# Nanobody substitutions against an Rv2179c-like exoribonuclease

The target is a bacterial 3'-5' exoribonuclease Rv2179c-like domain-containing protein.

Target sequence: MKNIMLDIETLGSSSNAAIISIGAVYFDKQGLGREFYRNIDFDSSLLAGGTVCGETLKWWFQQNEYARSSLLTNQKPLRDVLIEFREFCAPDAKVWGNGVGFDNTILASAYKRLYMNTPWAFYNDRCYRTIKNLFSDIELERLGIHHNALDDAKSQANHLIAIANQYGVEL

Starting nanobody, numbered sequentially like the target: QVQLQESGGGLVQAGGSLRLSCAASGSISIINEMGWYRQAPGKQRELVAVIDLGLATYADSVKGRFTISRDNAKNTVYLQMDSLRPEDTAVYYCNAVRYKYFEKEYWGQGTQVTVSS

Folding the sequences together gives this model.
């Protein structure tokens, strides 16, 4: 059984928001596995019908320079990144979002707008945020740059592993 | 900018059922998660059930007895409470969450549920 922790960064908060970064990491109760990290060319995400929200832009301007600058390195077109993520995602993978109605929804919307199938089955959608809230006595320890998609995905995966090991939550 | 209106609380005998409703209005397109929390006298507010993208999750104390559902067309979340027990007596609060980037929680005013022995 294979688990992926997914974290995305966007230019808006709606279900069709423009995606600008995808971070993901495989994990199980024993630890972290393969990683995926891609920054996305902003124009390619917008041309694919992704939306921008002024409040989200304002929020990005309020973040520290390292968080913003990490988005600008090694950008690739959205379609190429979605193809690479499809190859990364095992067909039976459980995909965990924070929450699922944000990460999983927005990523699935991007696939749909480009006439591509999502690489995971809808019944494998999982919500890390809900589990975190059920077991609030175990706290998240952040790694690396907060609001970097991969660093956040890894921090969330380690947190969920700790919860699963202590409380027997099935992954 | 998001308002939550709860309904359906009241007095019920042990073993009975109630259905709570919570209608969301205002800037609802940014809401990802909706759910129910409860607070008994002298206790901390605790999660009862949440639903996000059709994925429902329950506190252990209510699994198999409570069912959460969401009508996206009406922007309403429901809590069907069956096999009620006196320990389910609490004020039940509707909750809605906007995730990223200005993460925010919205709360209803609460509705009293009282389960008599």
């Amino acid at each position: 059984m294979k688990n992926i922790m997914l974290d995305i960064e966007t230019l808006g908060s709606s279900s069709n928001a423009a995606i600008i970064s995808i971070g993901a990491v495989y994990f199980d109760k024993q630890g972290l596995g393969r990683e995926f990290y891609r920054n996305i060319d902003f124009d390619s995400s917008l041309l694919a019908g992704g939306t921008v929200c002024g409040e989200t832009l304002k929020w990005w301007f309020q973040q520290n320079e390292y968080a913003r600058s990490s988005l600008l390195t090694n950008q690739k077109p959205l379609r190429d990144v979605l193809i690479e993520f499809r190859e990364f995602c095992a067909p039976d993978a459980k995909v965990w979002g924070n929450g699922v109605g944000f990460d999983n929804t927005i990523l699935a919307s991007a696939y749909k707008r480009l006439y591509m199938n999502t690489p995971w089955a809808f019944y494998n959608d999982r919500c890390y945020r809900t589990i975190k809230n059920l077991f609030s006595d175990i706290e998240l320890e952040r790694l690396g740059i907060h609001h970097n998609a991969l660093d956040d995905a890894k921090s969330q995966a380690n947190h969920l592993i700790a919860i699963a090991n202590q409380y027997g939550v099935e992954l | 900018q998001v308002q939550l209106q709860e309904s359906g609380g009241g007095l019920v005998q042990a073993g009975g059922s109630l259905r709570l409703s919570c209608a969301a209005s205002g800037s609802i397109s940014i809401i990802n998660e909706m759910g129910w929390y409860r607070q008994a006298p002298g206790k901390q507010r605790e999660l009862v059930a949440v639903i996000d993208l059709g994925l429902a999750t329950y506190a252990d104390s209510v699994k198999g007895r409570f069912t959460i559902s969401r009508d996206n067309a009406k922007n309403t979340v429901y809590l069907q409470m069956d096999s009620l027990r006196p320990e389910d007596t609490a004020v039940y609060y509707c909750n809605a969450v906007r995730y990223k980037y200005f993460e925010k929680e919205y709360w209803g005013q609460g509705t009293q549920v009282t389960v008599s022995s």

All structures and outcomes here are computed predictions, unverified by experiment.

## 1. I28T and L53A

Q: Do I28T in CDR1 and L53A in CDR2 push predicted affinity up or down?

A: Up, by a lot, making this candidate the current lead. Position 28 has no steady contact either way, and A53 rests on target V100 as leucine did. Binder Y99 gains hydrogen bonds to the backbone of target G101 and F102. A smaller residue 53 may let the loops settle closer, but neither substitution is tested alone.

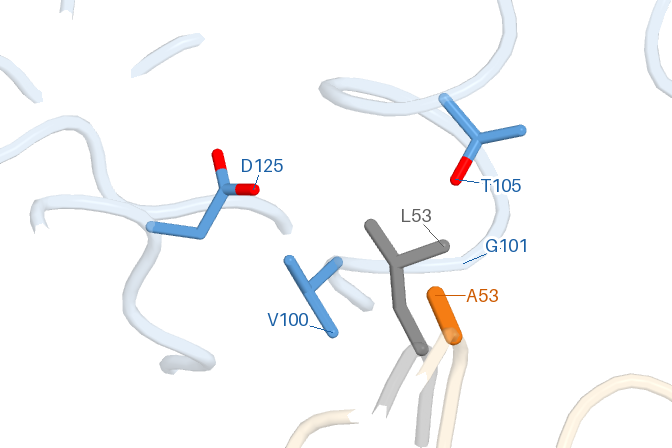
L53A near target V100, G101 and T105, with the old side chain gray, the new one orange and target residues blue. The close-ups each come from a single predicted structure, whose polar contacts are dashed; the description keeps to bonds found in a majority of the models.

## 2. D52E and A53Q

Q: Only expected gains in binding are worth keeping. Do D52E and A53Q, both in CDR2, qualify?

A: They don't; predicted binding drops sharply. In the current lead, both positions lie against target V100, and D52 hydrogen-bonds to the target's G101 backbone. The candidate cannot be placed reliably, perhaps because two longer side chains crowd this spot.

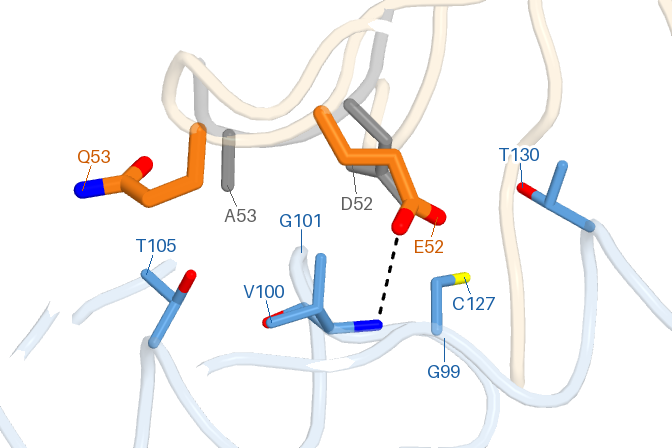
D52E and A53Q near target V100, G101 and T105.

## 3. V97T and Y99I

Q: Do V97T and Y99I in CDR3 improve modelled binding over the current lead?

A: No, it declines steeply. Binder V97 only grazed target R129, but Y99 lay against target G99, F102 and R129 and made backbone hydrogen bonds. Neither replacement holds a contact, and the nanobody docks differently. Losing the aromatic ring is the likelier cause.

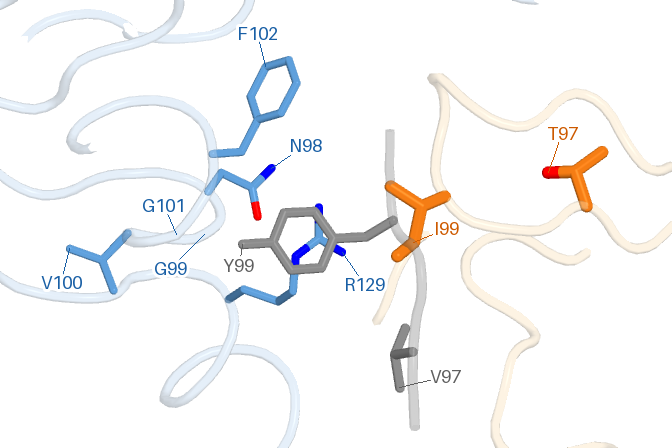
V97T and Y99I near target G101, F102 and R129.

## 4. A53G and A56L

Q: Suppose A53G and A56L enter CDR2. What happens to predicted binding?

A: It weakens greatly. The nanobody shifts pose: G53 leaves target V100 and brushes the region around K132, while position 56, previously free, pairs its backbone with target L140 and R142. Glycine's flexibility or leucine's bulk could be responsible.

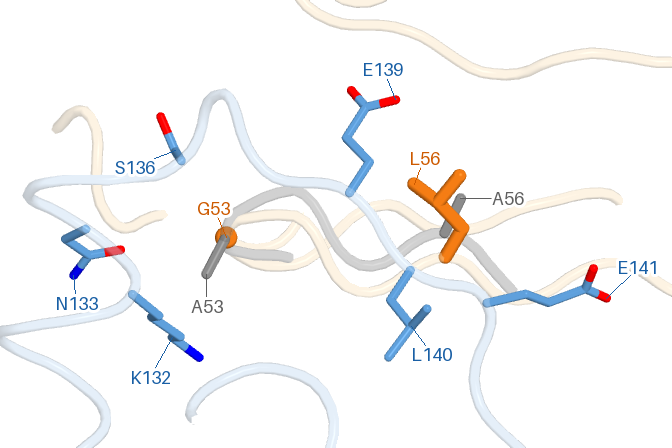
A53G and A56L near target K132, S136 and L140, with the old binder laid onto the new pose.

## 5. Y99F

Q: What is the predicted binding consequence of Y99F in CDR3?

A: Decline. The ring still sits against target G99, F102 and R129, but the hydrogen bonds to the target's G101 and F102 backbone disappear. Phenylalanine lacks only the hydroxyl, so that group seems to help anchor the loop.

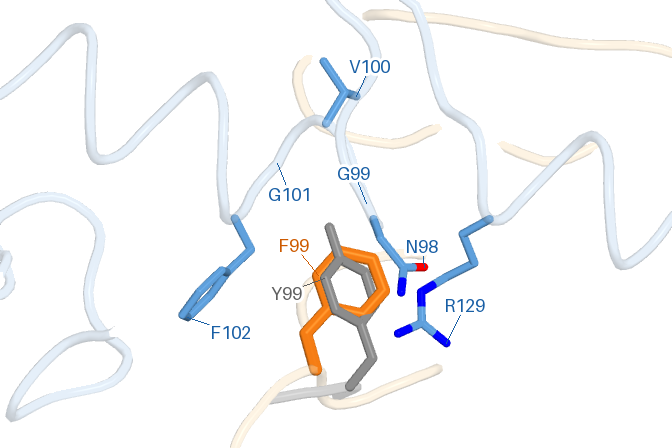
Y99F near target G99, G101, F102 and R129.

## 6. L55V and Y99R

Q: For modelled binding, is L55V in CDR2 with Y99R in CDR3 an upgrade or a downgrade?

A: A large downgrade, with no dependable pose. Binder L55 covered target V100, R126 and C127, which valine may be too short to reach. Arginine replaces the tyrosine ring with a positive charge near target R129, where repulsion is plausible.

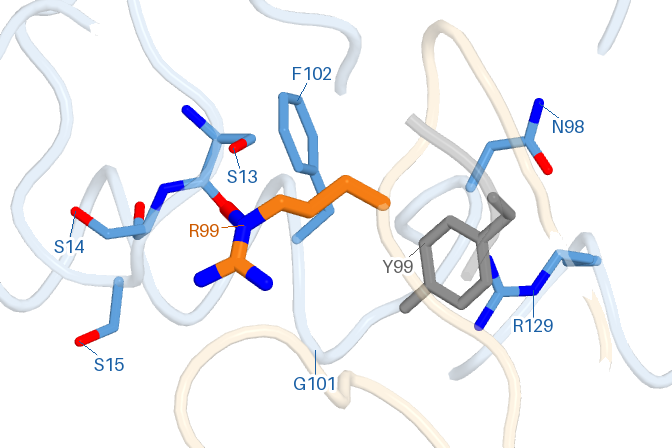
Y99R near target G101, F102 and R129.

## 7. F102H

Q: Which way does F102H in the binder's CDR3 move predicted affinity?

A: Neither way, it seems, so the current lead stays. Histidine lies against target E55 and W59 as phenylalanine did, and adds a hydrogen bond to the E55 backbone. Either flat ring appears to serve here.

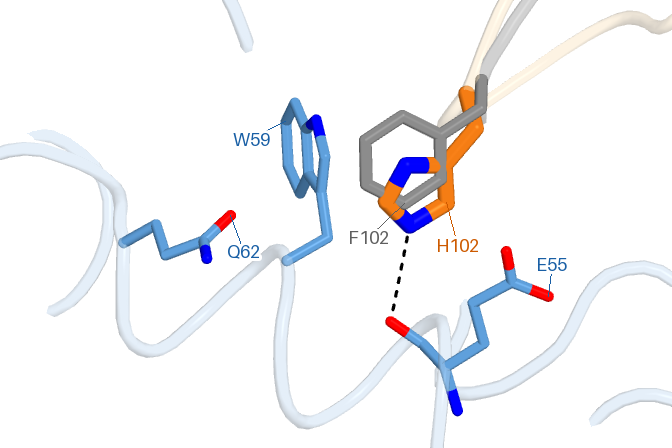
F102H near target E55 and W59.

## 8. E33Q and Y101H

Q: Does E33Q in CDR1 with Y101H in CDR3 earn a place on predicted binding?

A: It doesn't; binding is expected to fall far. Position 33 trades a salt bridge with target R129 for a hydrogen bond to T130. Binder Y101 hydrogen-bonded to target E9 and T10 and nestled against T56, W59 and W60, whereas histidine retains only T56 and W59. The smaller ring probably underfills this pocket, though the substitutions are not separated.

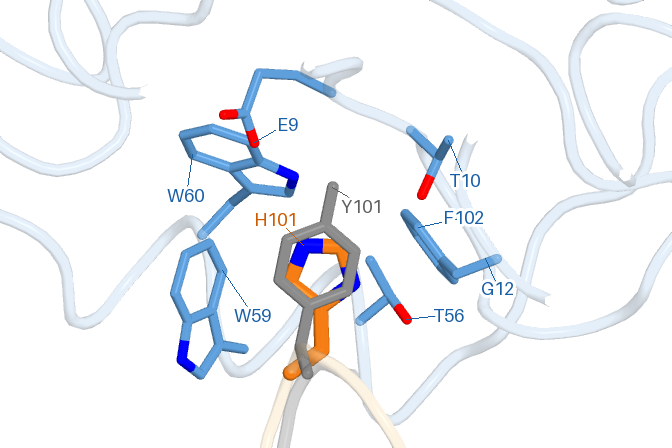
Y101H near target E9, T10, T56, W59 and W60.

## 9. A56E and R98L

Q: With A56E in CDR2 and R98L in CDR3, is modelled binding better than the current lead's?

A: Yes, it improves, and both are carried forward. Position 56 has no steady contact before or after, and L98 gives up arginine's salt bridge with target E55. Meanwhile, binder N32 gains hydrogen bonds to target R129 and the G101 backbone. The benefit may come indirectly from this rearrangement, and neither substitution can claim it alone.

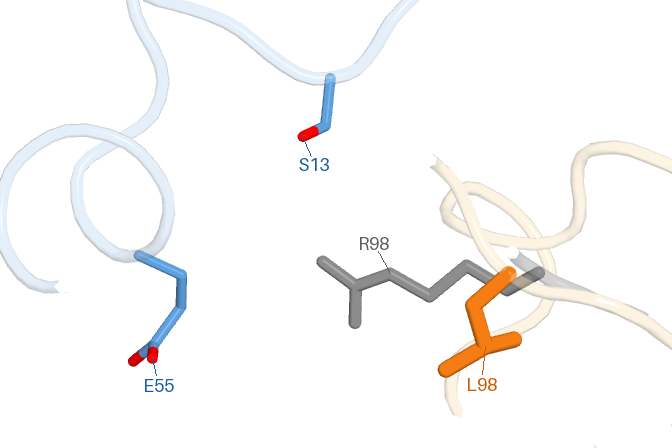
R98L near target S13 and E55.

## 10. E33A

Q: Suppose CDR1 receives E33A. How does binding respond?

A: It is predicted to strengthen, and this candidate becomes the current lead. Glutamate leaned on target R129 and formed a salt bridge with it, while alanine only skims it. The contacts don't explain the gain, although a salt bridge need not repay the cost of stripping water from its charges.

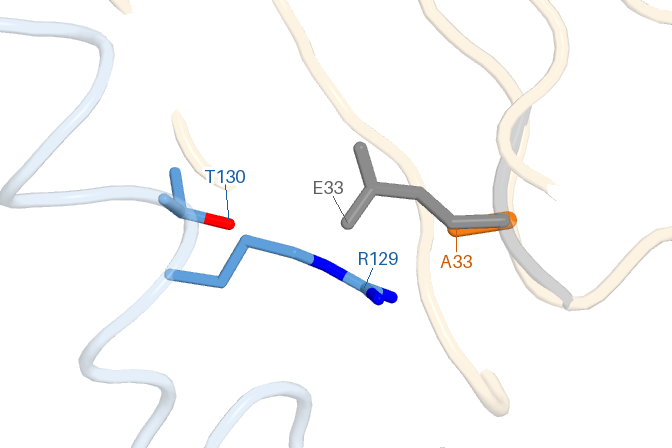
E33A near target R129 and T130.

## 11. N32H

Q: What verdict describes the effect of N32H in CDR1 on predicted binding?

A: Decline, and a large one. Asparagine's hydrogen bonds to target R129 and the G101 backbone give way to simple contact with target G99. In CDR3, Y99 loses the current lead's hydrogen bond to the target's S15 backbone, and E103 loses target W59. The compact amide seems to fit where a ring does not.

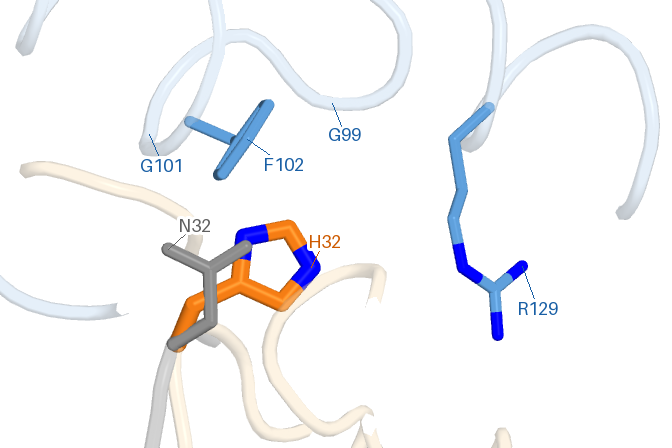
N32H near target G99, G101 and R129.

## 12. D52E

Q: Is D52E alone, in CDR2, an upgrade or a downgrade for predicted binding?

A: A downgrade. Glutamate keeps aspartate's contact with target V100, its hydrogen bond to the G101 backbone and the salt bridge it now makes with R129, and even adds contact with target G99. These contacts leave the loss unexplained, though the longer chain may cost more to hold in place.

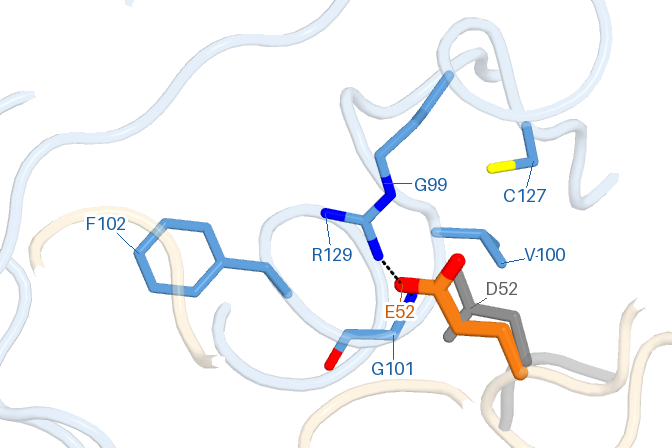
D52E near target G99, V100, G101 and R129.

## 13. Y99F and K100P

Q: Do Y99F and K100P in CDR3 raise or lower expected affinity?

A: They lower it severely, and no credible pose emerges. Binder Y99 lay against target S13, S14 and F102, while K100 formed salt bridges with target D7 and E9 and hydrogen-bonded to the I8 backbone. Proline removes the charge and constrains the loop, probably compounding the loss of tyrosine's hydroxyl.

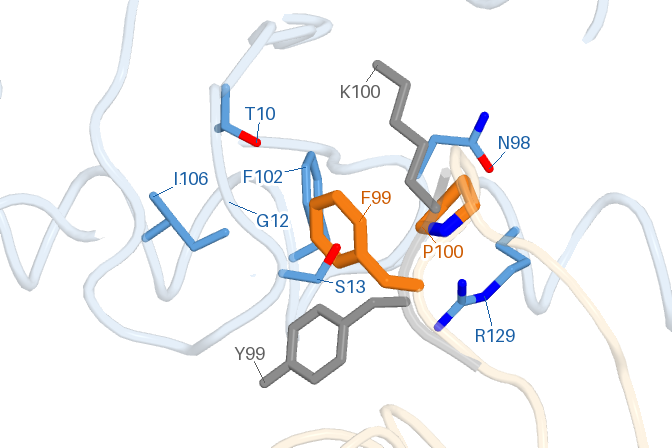
Y99F and K100P near target T10, S13 and F102, with the candidate laid onto the earlier design's pose.

## 14. L55Y and V97T

Q: If only stronger predicted binding counts, do L55Y in CDR2 and V97T in CDR3 make the cut?

A: They don't; modelled binding plunges. Y55 keeps target V100, loses R126, and hydrogen-bonds to D125 and the F122 backbone. T97 sits more firmly against target R129 than valine did. Yet binder Y99 loses its bond to target S15, hinting that the new contacts disturb the wider fit.

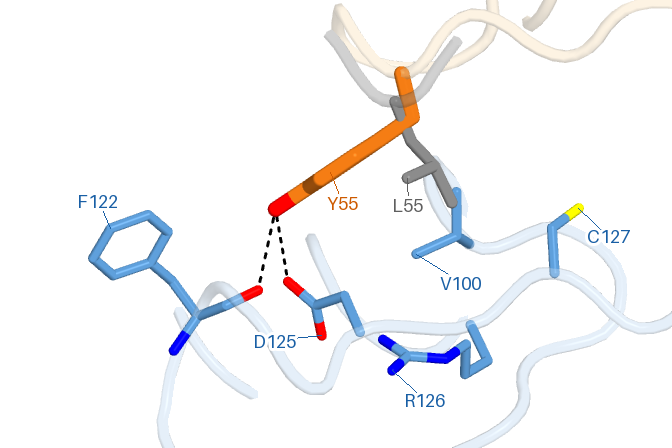
L55Y near target V100, F122, D125 and R126.

## 15. A53Y

Q: Does A53Y in CDR2 improve on the current lead's predicted binding?

A: No, it is much weaker. Alanine just grazed target G101 and T105. Tyrosine presses on T105, and binder Y99 again loses its bond to target S15. A bulky residue here may wedge the partners apart.

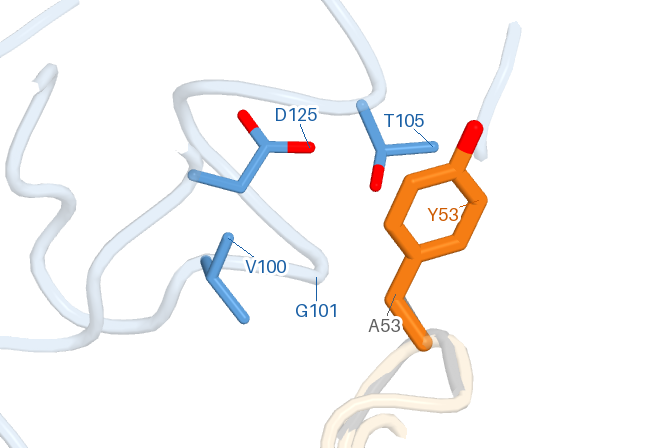
A53Y near target V100, G101 and T105.

## 16. Y99H and E103F

Q: Suppose Y99H and E103F enter CDR3. What becomes of modelled binding?

A: It weakens drastically, leaving no trustworthy pose. Histidine may not span tyrosine's reach to target S13 through S15, and phenylalanine's side chain cannot reproduce the hydrogen bond from binder E103 to target W59. Either could contribute.

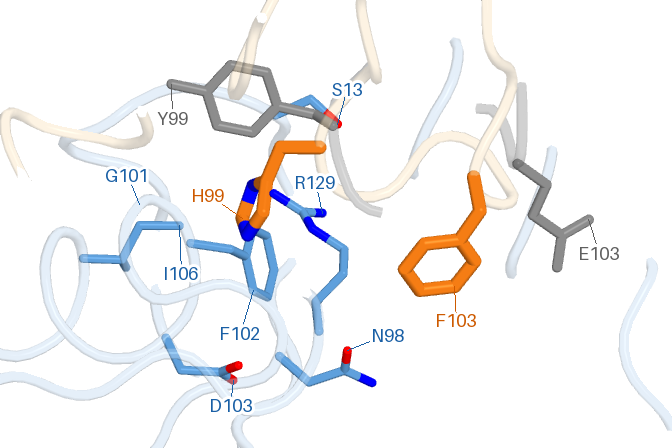
Y99H and E103F near target S13, F102 and R129, with the candidate laid onto the earlier design's pose.

## The best design and what the target favors

Candidate 10 is best overall, carrying I28T, E33A, L53A, A56E and R98L. Its interface is modelled confidently, and its predicted binding far exceeds the starting nanobody's.

Its sequence: QVQLQESGGGLVQAGGSLRLSCAASGSTSIINAMGWYRQAPGKQRELVAVIDAGLETYADSVKGRFTISRDNAKNTVYLQMDSLRPEDTAVYYCNAVLYKYFEKEYWGQGTQVTVSS

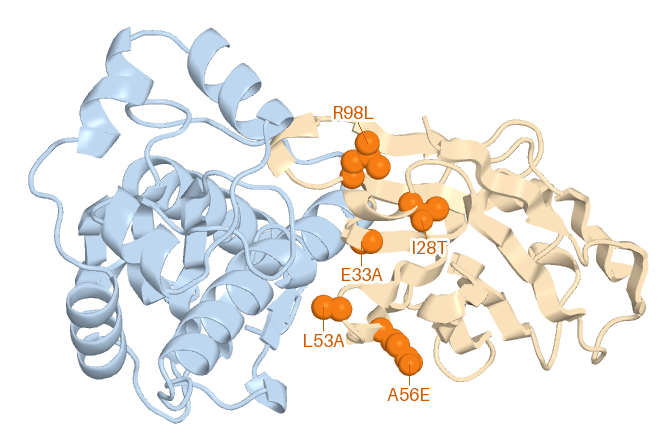
The whole final complex, with the target pale blue, the binder pale orange and the side chains that differ from the start as orange spheres.

In CDR3, the predictions favor tyrosine at 99 beside target S13 through S15, lysine at 100 against acidic target D7 and E9, and tyrosine at 101 among target T10, T56, W59 and W60. Binder E103 hydrogen-bonds to target W59, and binder position 102 accepts phenylalanine or histidine. The evidence for positions 100, 101 and 103 comes from contacts and paired substitutions.

Around target G101 and R129, they favor short polar side chains, binder N32 and D52, with alanine at 33 and 53. Binder L55 supplies nonpolar contact with target V100 and R126, while L47, V50 and T57, never varied, cover the target helix bearing T130 and L134.

The predictions argue against replacing binder Y99 or enlarging positions 32, 52 and 53. They also discourage simply collecting polar contacts: two improving candidates give up salt bridges at the substituted positions, and one that adds hydrogen bonds at position 55 fares far worse.